# Editing a minibinder against a putative pre-16S rRNA nuclease

The starting design is a 69-residue minibinder that rests its first two helices against a putative pre-16S rRNA nuclease from Planctomycetota.

Target sequence: MSSDTINEDFPREGQLLGVDYGTVRVGLAISTREQNIASPLEIYNRRSEHQDGKYFAELVADYRIKGLVVGLPMHVNGEEGESARHAREYGHWLAEVTGGLPILFWDERYTSAVAEDHLIGVDLTRKQRKKRLDMIAAQIILQAYLDTTAKREQIAREEAESSEQDEEDETTADS

Starting design: NEDKEILHMAGLLRAMYLLRQGKYDKLRQFIDFFIENHAKDIDMILKIMSGNPIIIKLAKEAYEKYKAR

Co-folded model of the target and the binder:
């Protein structure tokens, strides 16, 4: 089975922006240049399309963002509904206003469980809990992408090394 | 303000998660990066983190690294 080439076109170095789309607010996270750590960056309260476009253009310039990782809220059965369609539309718009940055949509189906784990042992009302979960979602989305990609690269590197070893053994065995 | 407090609470929650998981190298790296991005808010951050001795110690160390740059 060939390696997944989709991620080969998406930047593997430089800062990435994680985006948790919302109709009123957009949660933002940022990665290290090494793409190993994601941090909450800002909650952006949406304004006019023009003001939002200016904000994001300035943000990506200031941080030298190389790519966008946009959360995709899917149904647990893997089907996309209205929320996923809106997130895709917003992500494409965001890429346009930031000068055509590469964009990747990240499946959010399991980020809620990870977000809830972050709140273990914290005394919050139900309203406070929801607000904190929404707040950390962008970081969790971006970190999940970073962790998955790092693991995929590790596996691919190990498979390449094994193939080289097998090829050497094969040539000696044929003689 | 409230958005800033919520944002820095998100930072604390991530740090506490990493601490509970025993991921101490990632915890230090995360705190260093979080403080770098939010250094202007250090007083609020330290107040929010004051309930956890390990985390606040790492945050203070991260801030000293940031100032030395």
């Amino acid at each position: 089975m060939s390696s997944d080439t989709i991620n080969e076109d998406f930047p593997r170095e430089g800062q990435l922006l994680g985006v948790d789309y919302g109709t009123v607010r957009v949660g933002l996270a940022i990665s290290t240049r090494e793409q190993n750590i994601a941090s909450p960056l800002e909650i952006y309260n949406r304004r006019s399309e023009h003001q939002d476009g200016k904000y994001f253009a300035e943000l990506v310039a200031d941080y030298r963002i190389k790519g966008l990782v946009v959360g995709l809220p899917m149904h647990v059965n893997g089907e996309e509904g209205e929320s996923a369609r809106h997130a895709r539309e917003y992500g494409h718009w965001l890429a346009e206003v930031t000068g055509g940055l590469p964009i990747l949509f990240w499946d959010e189906r399991y980020t809620s469980a990870v977000a809830e784990d972050h709140l273990i042992g914290v005394d919050l009302t139900r309203k406070q809990r929801k607000k904190r979960l929404d707040m950390i979602a962008a970081q969790i989305i971006l970190q999940a992408y970073l962790d998955t990609t790092a693991k995929r690269e590790q596996i691919a590197r190990e498979e390449a090394e094994s193939s080289e070893q097998d090829e050497e053994d094969e040539t000696t065995a044929d003689s | 303000n409230e958005d800033k407090e919520i944002l820095h609470m998100a930072g604390l929650l991530r740090a506490m998660y990493l601490l509970r998981q025993g991921k101490y190298d990632k915890l230090r790296q995360f705190i260093d990066f979080f403080i770098e991005n939010h250094a202007k808010d250090i007083d609020m951050i330290l107040k929010i983190m004051s309930g956890n001795p390990i985390i606040i110690k790492l945050a203070k160390e991260a801030y000293e690294k940031y100032k030395a740059r």

Binder helix 1 runs from target Asn45, past Pro40, Met135 and Ile136, to Asp117 and His118. Helix 2 lays the binder's Phe30, Phe33 and Phe34 over the target segment from Ile30 to Pro40. All structures, and all judgments of whether binding rises, falls or holds, are computed rather than measured. Each step edits the best binder so far, called the parent sequence.

## Step 1: arginine 20 to glycine, phenylalanine 33 to leucine

This variant is predicted to underperform the parent sequence by a wide margin. In the parent, Arg20 hydrogen-bonds to the target backbone at Asp117, His118 and Ile120, while Phe33 covers the patch around target Ile30. The variant cannot be placed reliably, so weakening of these anchors is only an inference.

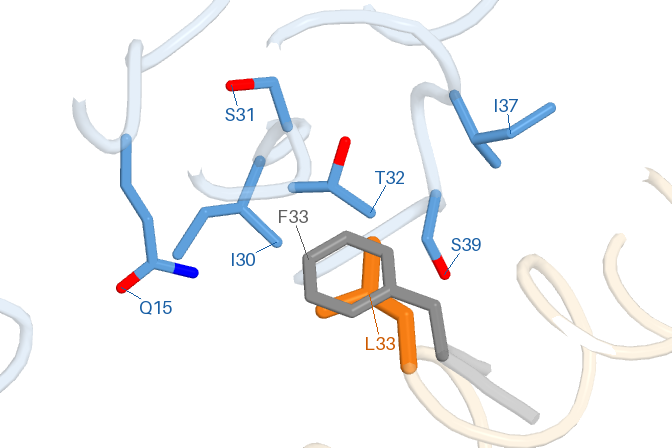
Phenylalanine 33 to leucine, with the old side chain gray, the new one orange, and target residues including Ile30, Thr32 and Ile37 blue. These views use one predicted model apiece and draw its polar contacts as dashes; the text follows the consensus of the predictions, so the two can differ.

## Step 2: glutamate 2 to asparagine, phenylalanine 30 to serine

The result is modelled as a looser binder than the parent sequence. Position 2 has no persistent target contact in either form. Phe30 lies against target Ile37, Ser39 and Pro40, whereas the small, polar serine only grazes Ile37, which probably explains the loss.

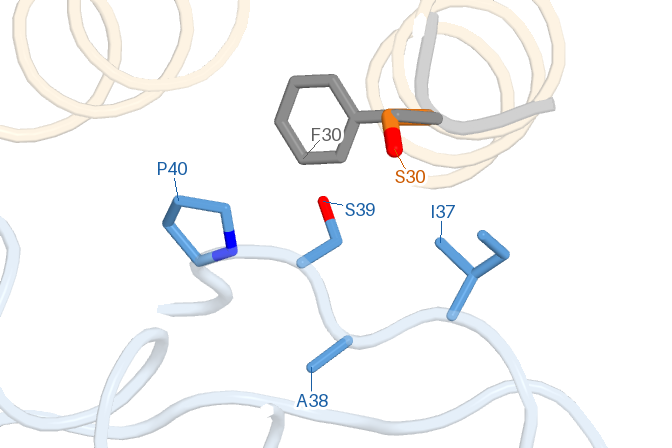
Phenylalanine 30 to serine, beside target Ile37, Ser39 and Pro40.

## Step 3: phenylalanines 33 and 34 to histidine

The variant is expected to bind far less strongly than the parent sequence. His33 keeps most of the old contacts and hydrogen-bonds to target Ser39, but loses Ile37. His34 only skims target Pro40, where Phe34 packs. The new bond seems a poor exchange for nonpolar burial.

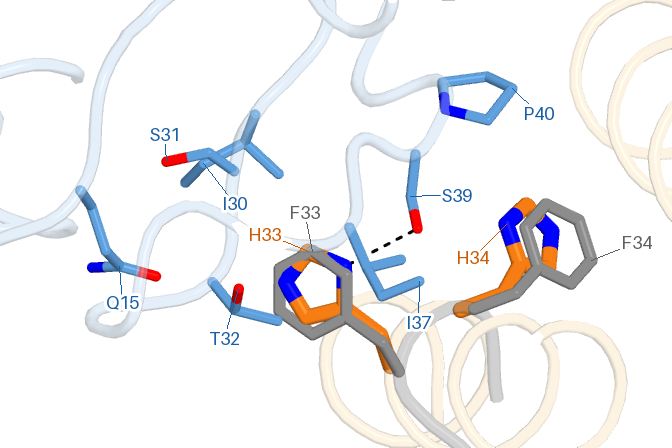
Phenylalanines 33 and 34 to histidine, near target Ile30, Ser39 and Pro40.

## Step 4: aspartate 3 to arginine, phenylalanine 30 to valine

The target is predicted to associate much less readily with this variant than with the parent sequence. Arg3 trades a hydrogen bond to target Asn45 for likely repulsion from Arg25, and Val30 reaches only target Ile37. Helix 1 gains contacts elsewhere, but binder Leu7 and Ala10 both leave target Pro40.

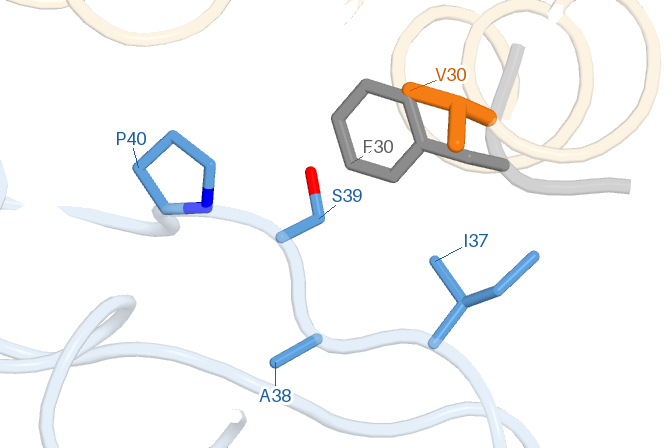
Phenylalanine 30 to valine, with target Ile37 through Pro40.

## Step 5: isoleucine 6 to arginine, phenylalanine 30 to proline

Carrying these edits, the design is computed to bind far worse than the parent sequence. No dependable bound arrangement emerges. Arginine puts a charge where Ile6 meets target Met135, and proline removes an aromatic ring and may distort helix 2.

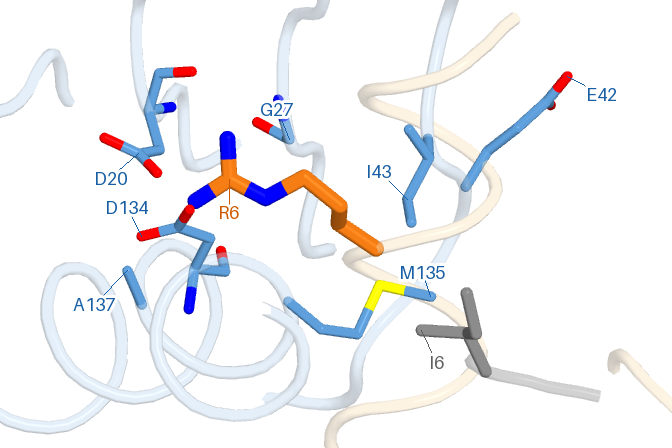
Isoleucine 6 to arginine, overlaid on the parent's pose near target Glu42, Ile43 and Met135.

## Step 6: leucine 13 to tyrosine, phenylalanine 34 to proline

The prediction for this pair is a large loss in affinity relative to the parent sequence. Leu13 fits among target Leu119, Arg132 and Ile136, where tyrosine may be too bulky, and proline may disrupt helix 2 beside target Pro40. The variant's placement is too uncertain to confirm either idea.

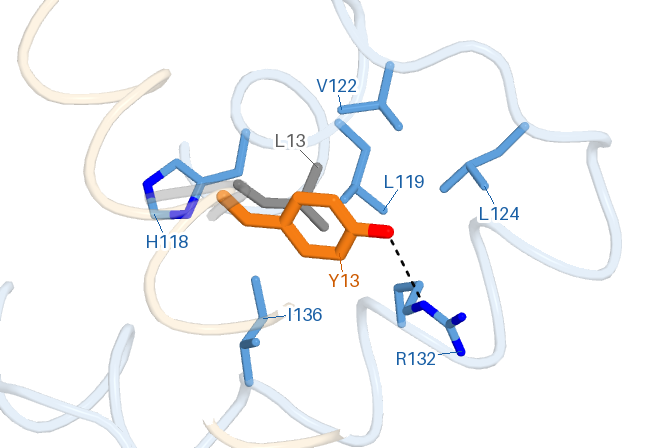
Leucine 13 to tyrosine, among target Leu119, Arg132 and Ile136.

## Step 7: isoleucine 6 to glutamate, tyrosine 17 to alanine

In the calculation, this binder falls far short of the parent sequence. Glu6 retains target Met135 and adds a salt bridge to Lys131, while Ala17 keeps target His118 but loses Asp117. Binder Arg14 also loses its hydrogen bond to target His118, and binder Phe33 leaves target Ile37. These losses apparently outweigh the new charge pair.

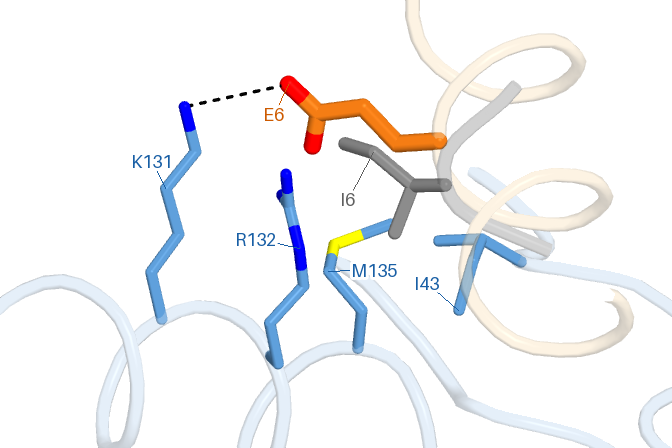
Isoleucine 6 to glutamate, near target Lys131 and Met135.

## Step 8: glutamate 2 to methionine, tyrosine 17 to arginine

The edits yield a much looser predicted binder than the parent sequence. Its bound position is unresolved. Since Glu2 makes no lasting target contact, the likelier cause is removal of the Tyr17 ring from target Asp117 and His118.

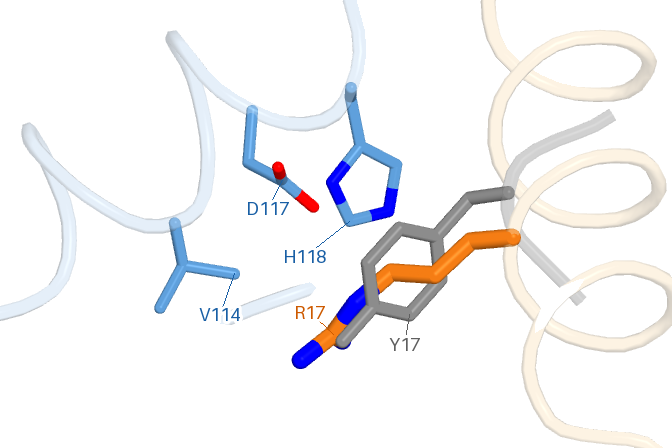
Tyrosine 17 to arginine, beside target Val114, Asp117 and His118.

## Step 9: alanine 10 to leucine, phenylalanine 30 to tyrosine

Modelled binding is far weaker than for the parent sequence. Tyr30 preserves the old ring's contacts, while Leu10 keeps target Ile136 but exchanges Pro40 for Arg132 and Met135. Extra bulk at position 10 or a buried hydroxyl at 30 may be costly, although the contacts alone do not explain so large a drop.

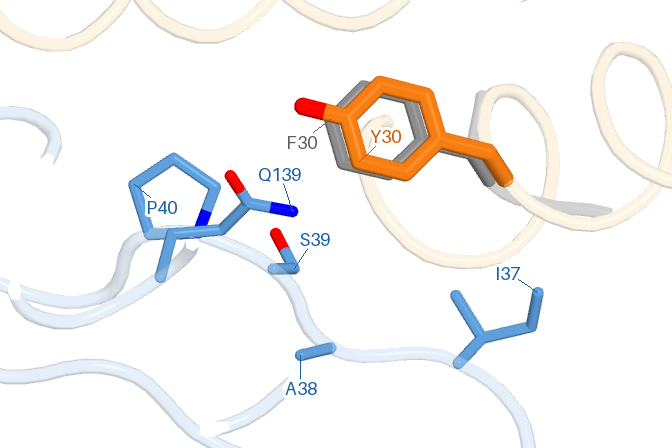
Phenylalanine 30 to tyrosine, near target Ile37, Pro40 and Gln139.

## Step 10: phenylalanine 33 to tryptophan, phenylalanine 34 to lysine

This variant is expected to associate far less readily than the parent sequence. It has no trustworthy docked structure. Tryptophan may crowd the patch at target Ile30, and lysine replaces a nonpolar ring against target Pro40 with a flexible, charged chain.

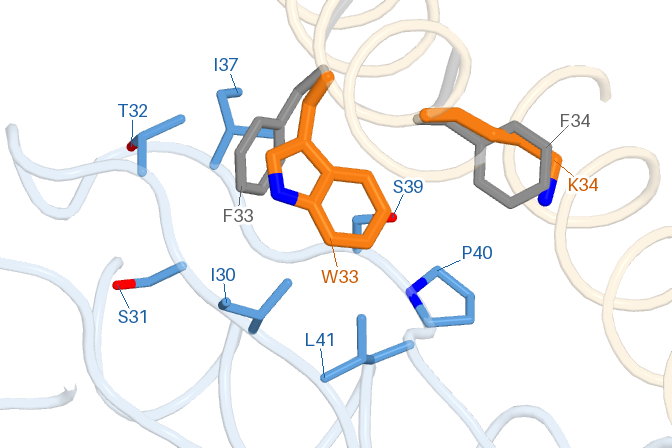
Phenylalanine 33 to tryptophan and phenylalanine 34 to lysine, overlaid on the parent's pose near target Ile30, Ser39 and Pro40.

## Step 11: leucine 7 to arginine, phenylalanine 30 to glycine

With these edits, predicted binding is much worse than for the parent sequence. Leu7 and Phe30 both normally touch target Pro40, from different helices. Adding charge at one and deleting the side chain at the other plausibly undoes that packing, though the new contacts cannot be established.

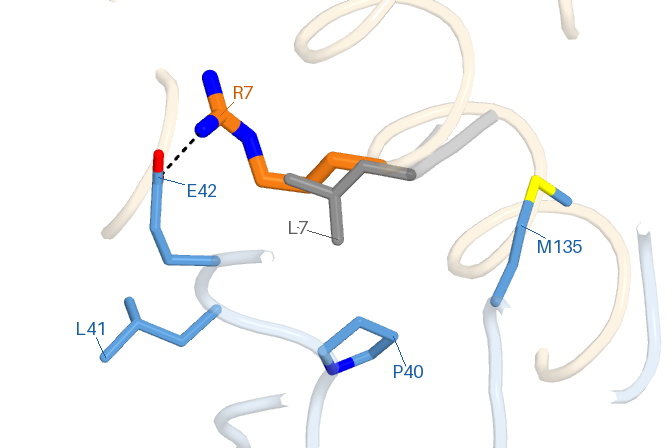
Leucine 7 to arginine, beside target Pro40, Leu41 and Glu42.

## Step 12: leucine 7 to valine, arginine 14 to threonine

The prediction here is a gain in affinity over the parent sequence. Val7 keeps target Pro40, Leu41 and Glu42 with less bulk. Thr14 gives up target His118 and Gln143 but stays against Gln139, and binder Lys26 gains a salt bridge to target Asp147. Shorter side chains may seat helix 1 more comfortably, but neither edit can be credited alone. Both are carried forward.

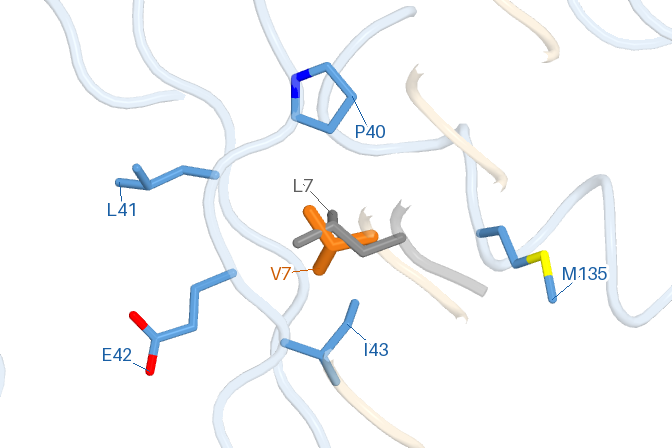
Leucine 7 to valine, with target Pro40 through Ile43 and Met135.

## Step 13: alanine 10 to tyrosine, phenylalanine 33 to tryptophan

This binder is computed to underperform the new parent sequence severely. In that parent, Ala10 nestles among target Pro40, Met135 and Ile136, and Phe33 covers target Ile30 through Thr32 and Ser39. Larger residues may overfill either site, but no reliable complex is available to show it.

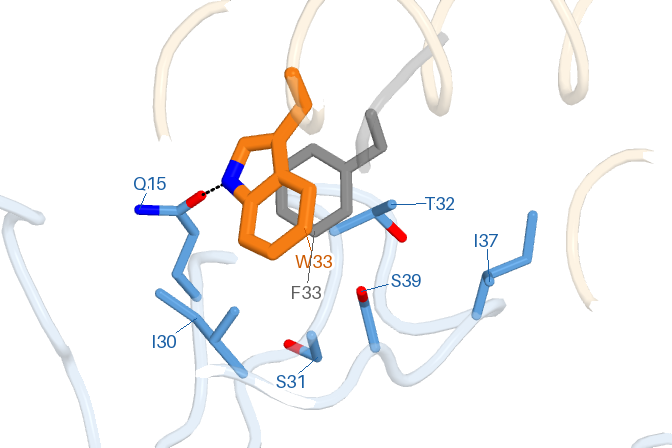
Phenylalanine 33 to tryptophan, near target Ile30, Thr32 and Ser39.

## Step 14: aspartate 3 to leucine, isoleucine 6 to methionine

The result is modelled as a tighter binder than the parent sequence. The parent's Asp3 touches target Ile43, pairs with Arg25 and hydrogen-bonds to Asn45. Leu3 drops the polar bonds and packs against target Arg25 and Ile43. Met6 retains target Ile43 and Met135, and binder Val7 now reaches Ile43 too. A fuller hydrophobic cluster around that residue may explain the joint gain. Both edits are carried forward.

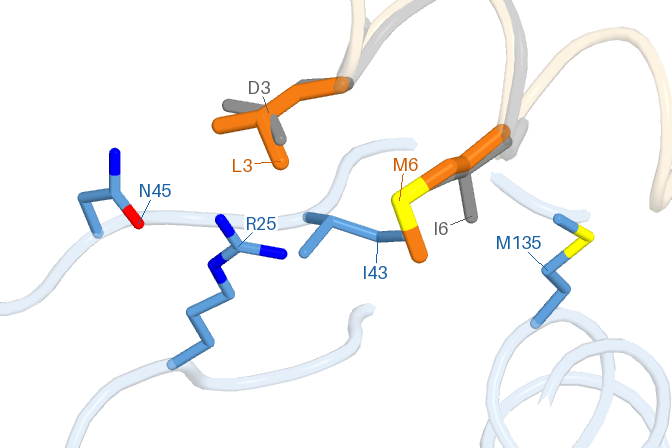
Aspartate 3 to leucine and isoleucine 6 to methionine, with target Arg25, Ile43, Asn45 and Met135.

## Step 15: leucine 3 to valine, arginine 20 to glutamine

The variant is predicted to bind about as strongly as the parent sequence. Val3 keeps target Ile43 but releases Arg25, which pairs with binder Glu2. Gln20 loses the backbone hydrogen bond to target Asp117 and only brushes Ile120. The new salt bridge may offset these losses. The parent is retained.

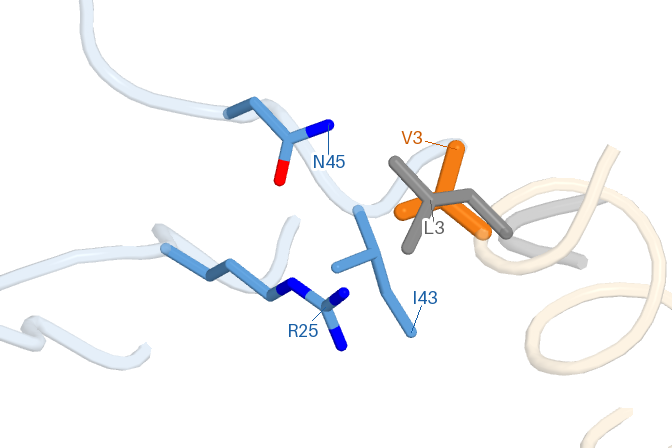
Leucine 3 to valine, beside target Arg25, Ile43 and Asn45.

## Step 16: tyrosine 17 to glutamate, glutamine 29 to histidine

The target is expected to associate less readily with this variant than with the parent sequence. Glu17 loses target His118 and brings negative charge close to Asp117, whose backbone bond to binder Arg20 disappears. His29 keeps target Ile37 but lacks the hydrogen bond to Asn36. Repulsion and lost bonds could both contribute.

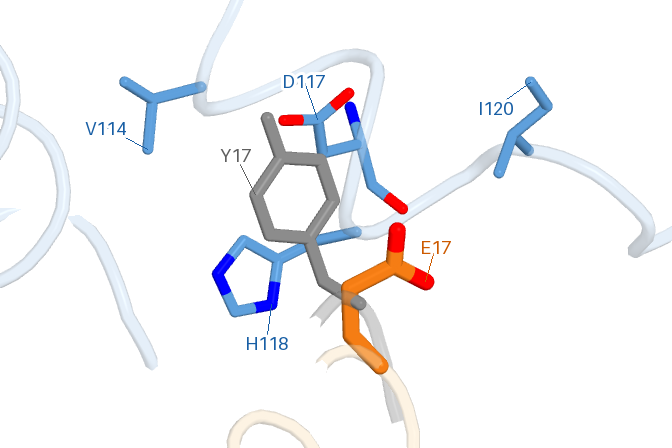
Tyrosine 17 to glutamate, near target Asp117, His118 and Ile120.

## Step 17: alanine 10 to valine, phenylalanine 34 to valine

Carrying both valines, the design is computed to bind far worse than the parent sequence. Val10 keeps alanine's partners, but binder Leu13 leaves target Ile136, and Val34 no longer reaches target Pro40. New hydrogen bonds to target Gln139 and the Ile120 backbone apparently cannot replace that packing.

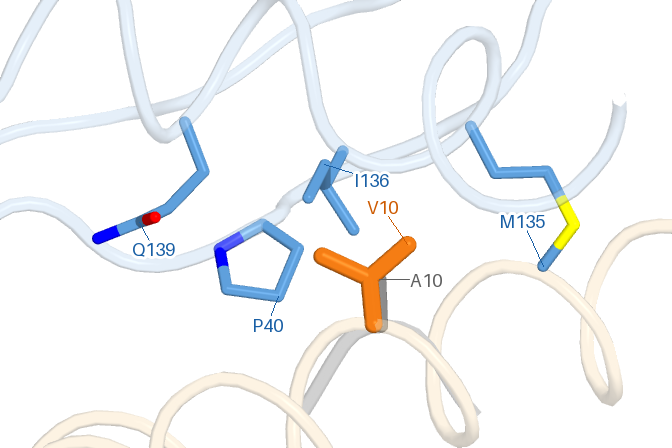
Alanine 10 to valine, among target Pro40, Met135 and Ile136.

## Step 18: alanine 10 to glycine, isoleucine 56 to leucine

The prediction is no real difference in affinity from the parent sequence. Gly10 makes only faint contact with target Pro40, Met135 and Ile136, suggesting that smallness matters more here than alanine's methyl group. Position 56, in binder helix 4, has no stable target contact either way. Neither edit is kept.

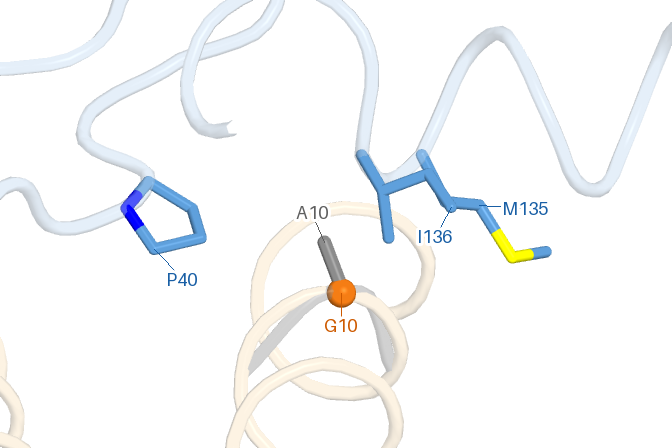
Alanine 10 to glycine, among target Pro40, Met135 and Ile136.

## The final design and what the target favors

The best design comes from step 14 and is predicted to bind far better than the start, with a confidently modelled interface. It combines aspartate 3 to leucine, isoleucine 6 to methionine, leucine 7 to valine and arginine 14 to threonine.

Final design: NELKEMVHMAGLLTAMYLLRQGKYDKLRQFIDFFIENHAKDIDMILKIMSGNPIIIKLAKEAYEKYKAR

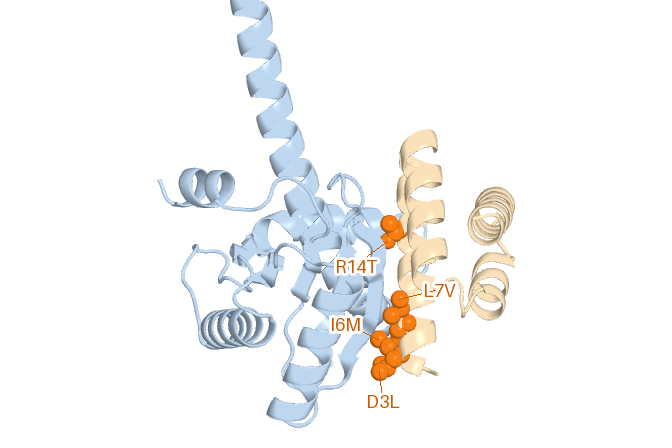
The final complex, with the target pale blue, the binder pale orange and side chains that differ from the start as orange spheres.

Because every step pairs edits, preferences at single positions are inferences. On binder helix 1, the predictions favor nonpolar side chains at 3, 6 and 7 around target Ile43, and alanine or glycine at 10. They also favor keeping Leu13 against target Ile136, a compact threonine at 14 beside target Gln139, and Tyr17 across target Asp117 and His118. Binder Arg20 bonds to the target backbone, though glutamine is tolerated alongside valine at 3.

On helix 2, the predictions favor phenylalanine at 30, 33 and 34, covering the target from Ile30 to Pro40: every variant that replaces one fares worse, even with another aromatic ring. They argue against bulk at 10, charge at 6, 7 or 17, arginine at 3 near target Arg25, and proline within helix 2. Added polar bonds generally do not appear to make up for lost nonpolar packing at the center of this interface.